Researcher: The target is the transcriptional regulator MraZ from Lentisphaerota: MLFPGDIHITLDENRRLKLPSVVLSSYDQCGGREVVLHYWPEGSLGILPLHVWSQLYSAKGYDQAACLMDMHKRLEMQRFLQNTKRDEISAQGRLTIPVNLCACAGLVCGQEVVLTSSGQYLNAWNPQRLAEVMAHLEALDQQEREDVFAPVKPNQ

The starting nanobody, numbered sequentially along its chain, is: QVQLVESGGGLVQAGGSLRLSCAASGSTFSSLSIGWYRQAPGKQRDFLAVITSSGYTYYADSVKGRFTISRDNAKNTAYLQMNSLKVEDTAVYYCAAVDLSGGAKMYWGQGTQVTVSS

Modeller: Every structure and effect on binding here is a computational prediction, not a measurement.

Researcher: Where does the S54D/L100I candidate land relative to the starting design?

Modeller: Above it in the predictions, so it becomes the template. In CDR2, S54 has no steady partner, whereas D54 forms a salt bridge with target R129. In CDR3, I100 keeps leucine's contacts with target A131 and E132. The charge pair is the likelier cause, though the mutations arrive together.

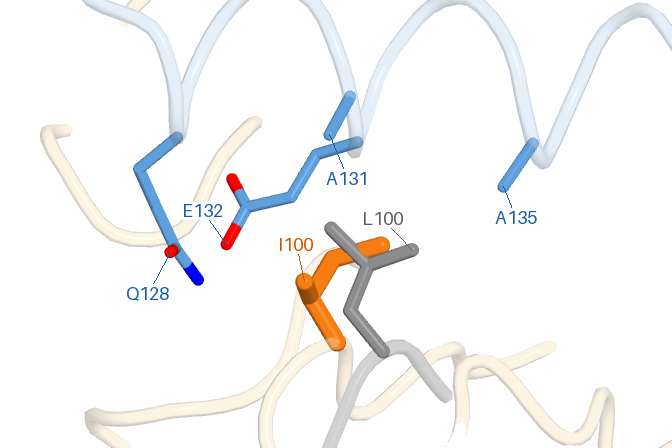
L100I beside target Q128, A131, E132 and A135, with the old side chain gray, the new orange and target residues blue. Only one of the repeated predictions is pictured each time, with dashes for its possible hydrogen bonds; the description keeps to bonds found in a majority of the models.

Researcher: Does T52L make the binder less effective?

Modeller: Yes, far less in the model, so the template stays. Leucine extends this CDR2 position's reach from target E132 to R129 and V133. However, binder Y56 loses V133, and binder S33 loses its backbone hydrogen bond to target H136. The leucine may be crowding the tyrosine.

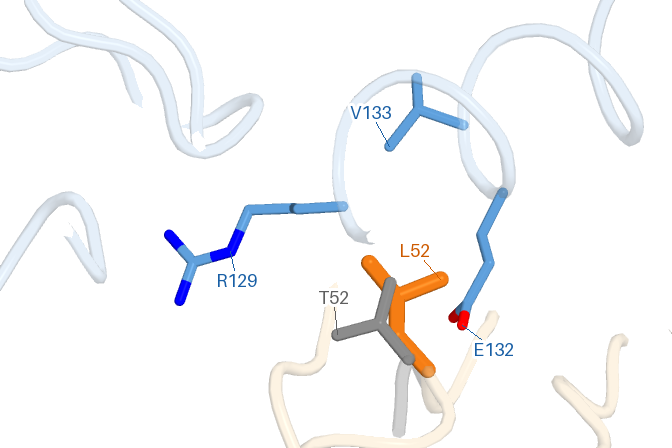
T52L with target R129, E132 and V133.

Researcher: How does Y56L/M106Y affect the favourability of binding?

Modeller: Predicted favourability hardly changes, and neither mutation is kept. L56 in CDR2 gives up tyrosine's hydrogen bonds to the target backbone at P41, E42 and G43. Y106 in CDR3 leaves target H136 but reaches Q142 and hydrogen-bonds to the A135 backbone. Loss and gain may cancel.

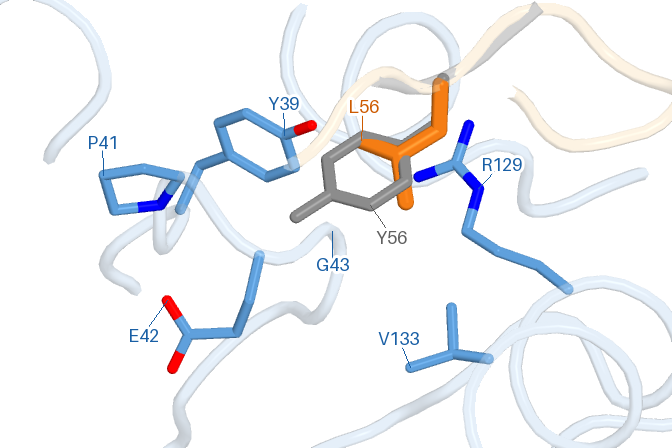
Y56L near target P41, E42, G43 and R129, with the old binder laid onto the new pose.

Researcher: Where does I34M/T52L/I100L land?

Modeller: Far below the template, which stands. No reliable binding arrangement is predicted, so contacts cannot explain the drop. It does repeat the pairing of binder L52 with Y56.

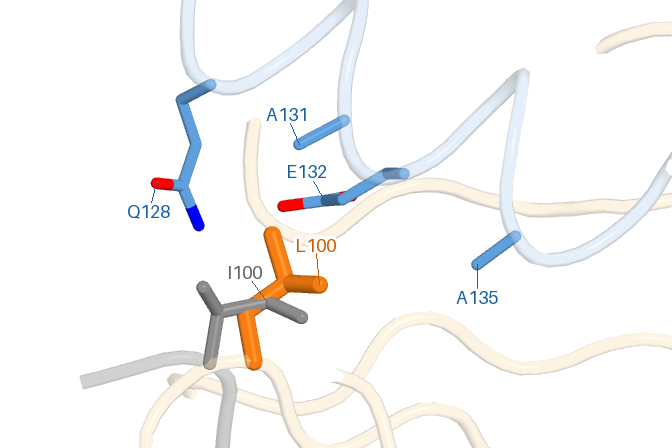
I100L with target Q128, A131, E132 and A135.

Researcher: Does T52L/Y56L/Y58V weaken binding?

Modeller: No, predicted binding improves, and this is the new template. L52 again covers target R129, E132 and V133. L56 retreats from the target's P41–G43 stretch and touches only R129, while V58 keeps tyrosine's contact with E42. The smaller CDR2 neighbours plausibly leave L52 room to sit against the helix.

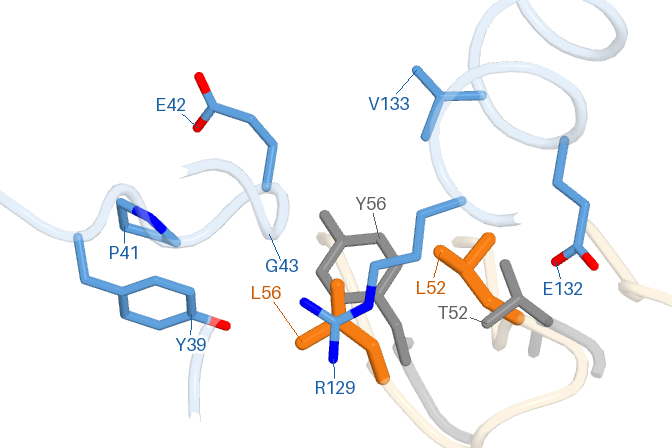
Y56L and T52L among target E42, G43, R129, E132 and V133.

Researcher: What does G35D/V50K/S53G do to favourability?

Modeller: It falls sharply in the prediction, so the template holds. The binder shifts. D35 in CDR1 gains a hydrogen bond to target H136, but the side chains of binder S33 and Y37 lose theirs. In CDR2, K50 only grazes H136, where valine nestled, and G53 lacks serine's side-chain bond to target E132. Charges may suit the H136 site poorly, but no mutation is isolated.

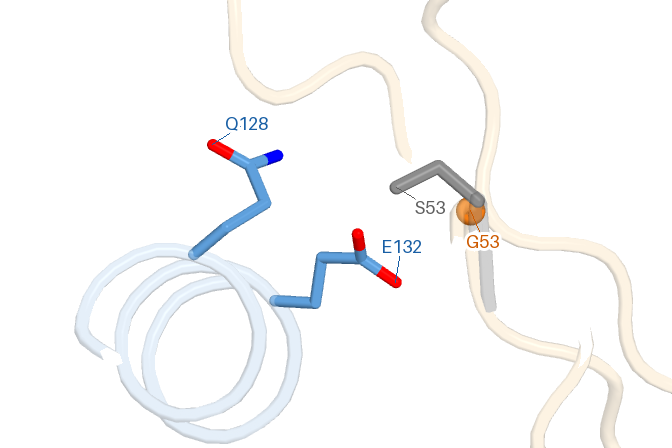
S53G near target Q128 and E132.

Researcher: Where does M106Y alone land?

Modeller: Above the template in the model, and it is carried forward. Methionine touches target H136 and A139; the broader ring lies along E138, A139 and Q142, probably covering the helix better. Binder S33 also regains its backbone bond to H136.

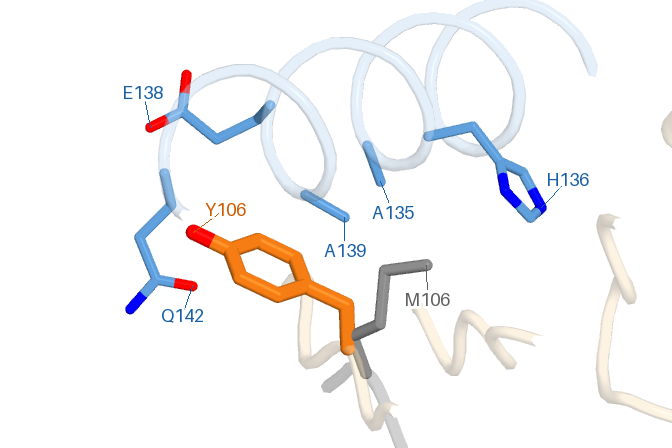
M106Y with target H136, E138, A139 and Q142.

Researcher: Is the binder less effective with I34M/S53T/A104P?

Modeller: No, it is predicted to be about equally effective, and the template is unchanged. Position 34 in CDR1 and position 104 in CDR3 merely brush the target, before and after. Threonine preserves serine's hydroxyl and hydrogen bonding to target E132.

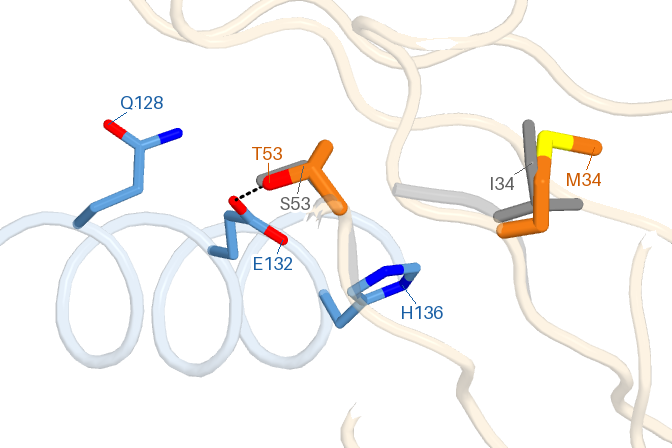
S53T and I34M with target Q128, E132 and H136.

Researcher: How does favourability respond to G35H/S53D?

Modeller: The computed value drops steeply, so both are discarded. No dependable complex emerges, which leaves only inference. D53 would put negative charge beside target E132, and H35 adds bulk near target H136, where glycine took almost no room.

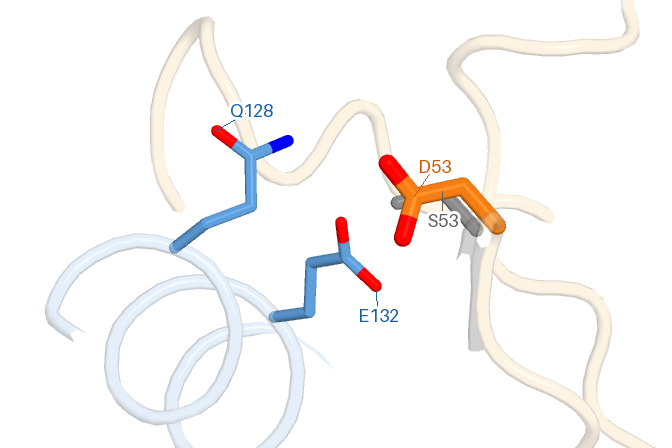
S53D near target Q128 and E132, with the variant laid onto the earlier design's pose.

Researcher: Where does D54T/I100T fall?

Modeller: Below the template in the predictions, so it is set aside. T54 loses the salt bridge to target R129 and finds no lasting replacement. T100 still touches target A131 and E132 and hydrogen-bonds to Q128, which apparently does not compensate.

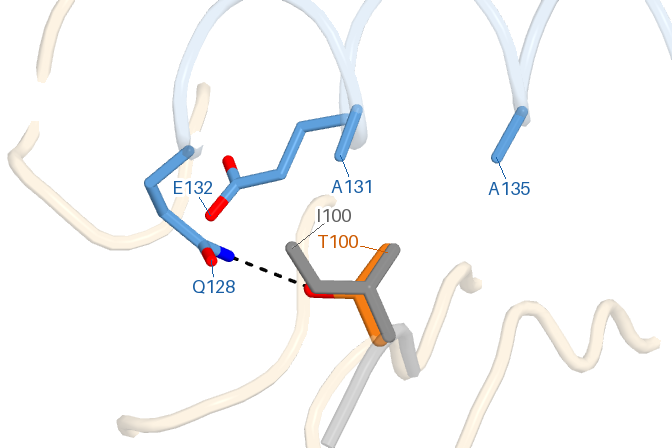
I100T with target Q128, A131, E132 and A135.

Researcher: Does S53T by itself impair binding?

Modeller: No, predicted binding is about equal, and serine stays. Threonine keeps the backbone and side-chain bonds to target E132 and adds some packing there, without evident benefit.

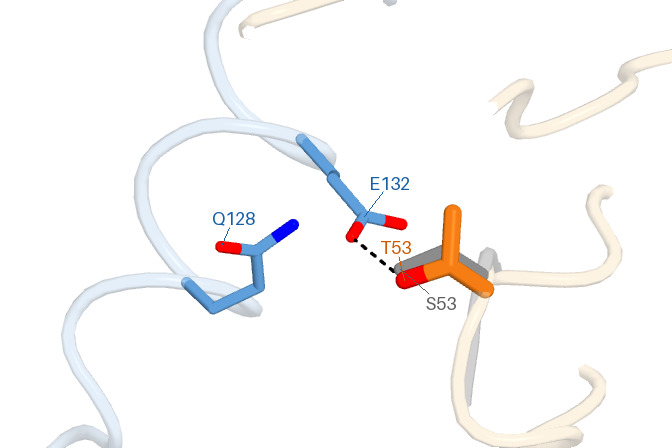
S53T beside target Q128 and E132.

Researcher: How is favourability affected by L56Y/Y106M?

Modeller: It is predicted to fall a long way, so the template remains. Y56 hydrogen-bonds to target Y39 and the P41 and G43 backbone, while M106 gives up E138 and Q142 and returns to H136. Binder D54 loses its packing against target R129. Undoing M106Y probably costs something, and every candidate pairing L52 with Y56 has fared badly, whatever bonds the tyrosine makes.

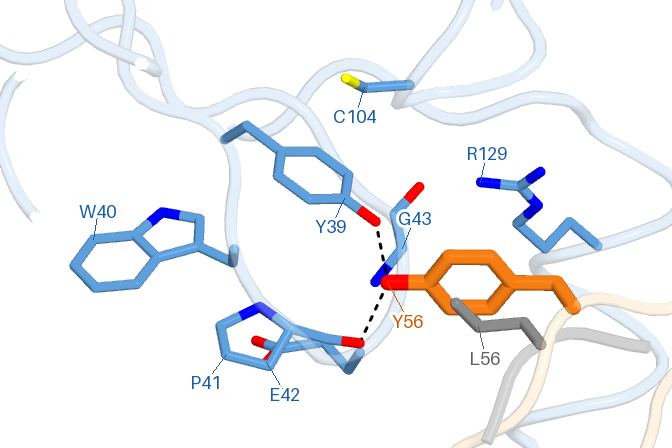
L56Y with target Y39, P41, E42, G43 and R129.

Researcher: Where does D54Q land?

Modeller: Below the template, as modelled, so aspartate stays. Neutral glutamine hydrogen-bonds to target Q128 instead of pairing with R129. This lone mutation supports the value of the salt bridge.

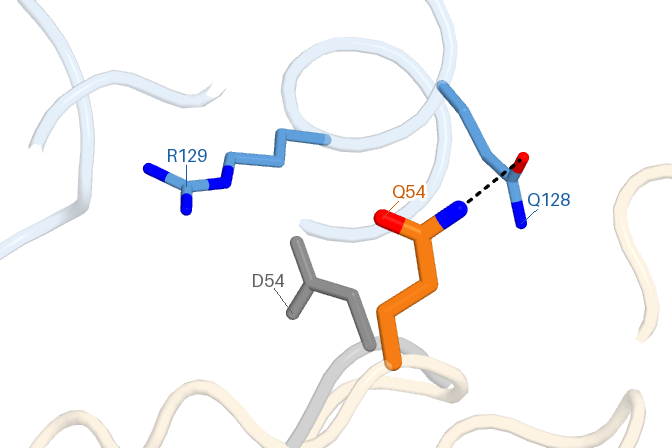
D54Q with target Q128 and R129.

Researcher: Does I34L/S53V/Y106H make binding less effective?

Modeller: No, the prediction is roughly level, and the template stands. L34 remains peripheral. V53 loses the side-chain bond to target E132 but keeps the backbone bond and packs there, so the hydroxyl seems dispensable. H106 drops tyrosine's contact with target E138, retains A139 and hydrogen-bonds to Q142.

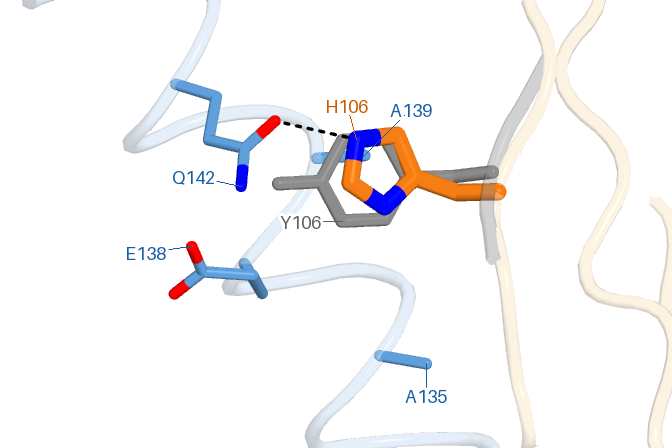
Y106H with target A135, E138, A139 and Q142.

Researcher: What happens to favourability with I34M alone?

Modeller: It is essentially unaffected in the model, so isoleucine stays. Either residue only skims target H136, while binder S33 trades its backbone bond to H136 for packing.

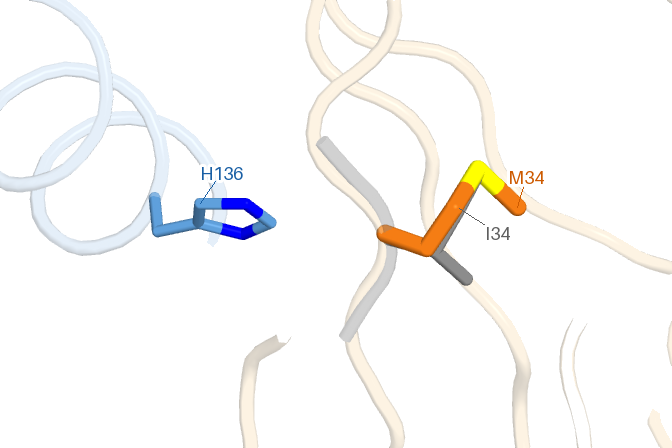
I34M near target H136.

Researcher: Which design is best overall?

Modeller: The template carrying T52L/S54D/Y56L/Y58V/L100I/M106Y, predicted to bind far better than the start, with a confidently modelled interface: QVQLVESGGGLVQAGGSLRLSCAASGSTFSSLSIGWYRQAPGKQRDFLAVILSDGLTVYADSVKGRFTISRDNAKNTAYLQMNSLKVEDTAVYYCAAVDISGGAKYYWGQGTQVTVSS

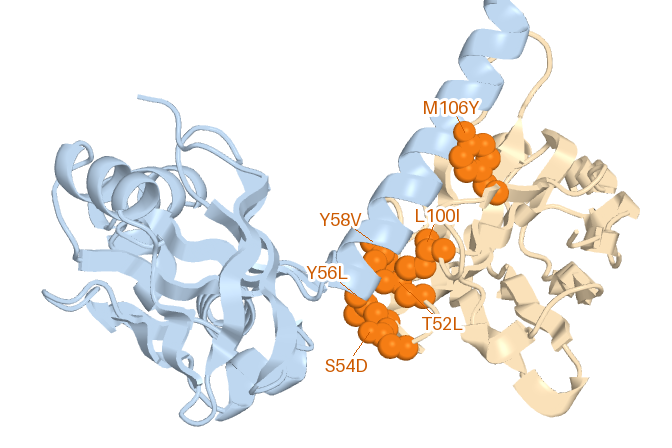
The final complex, target pale blue and binder pale orange, with side chains that differ from the start as orange spheres.

Researcher: What does this target want from a binder?

Modeller: The predictions favour covering the target helix from Q128 to Q143. On the binder, they favour aspartate at 54 to pair with target R129, and leucine at 52 across R129, E132 and V133, provided its neighbours are compact, like L56 and V58. A ring at 106, tyrosine or perhaps histidine, suits target A139 and Q142.

Binder S33 and Y37 supply hydrogen bonds to target H136, while aliphatic V50, V98 and I100 line the helix, and framework Y37, R45 and W108 meet target L140. Binder position 53 accepts small neutral residues that keep its backbone bond to target E132, and 34 tolerates hydrophobic swaps.

The predictions argue against pairing L52 with Y56 and against removing the charge at 54. Less certainly, since these mutations come only in combinations, they disfavour acid or glycine at 53, lysine at 50, and bulk or charge at 35.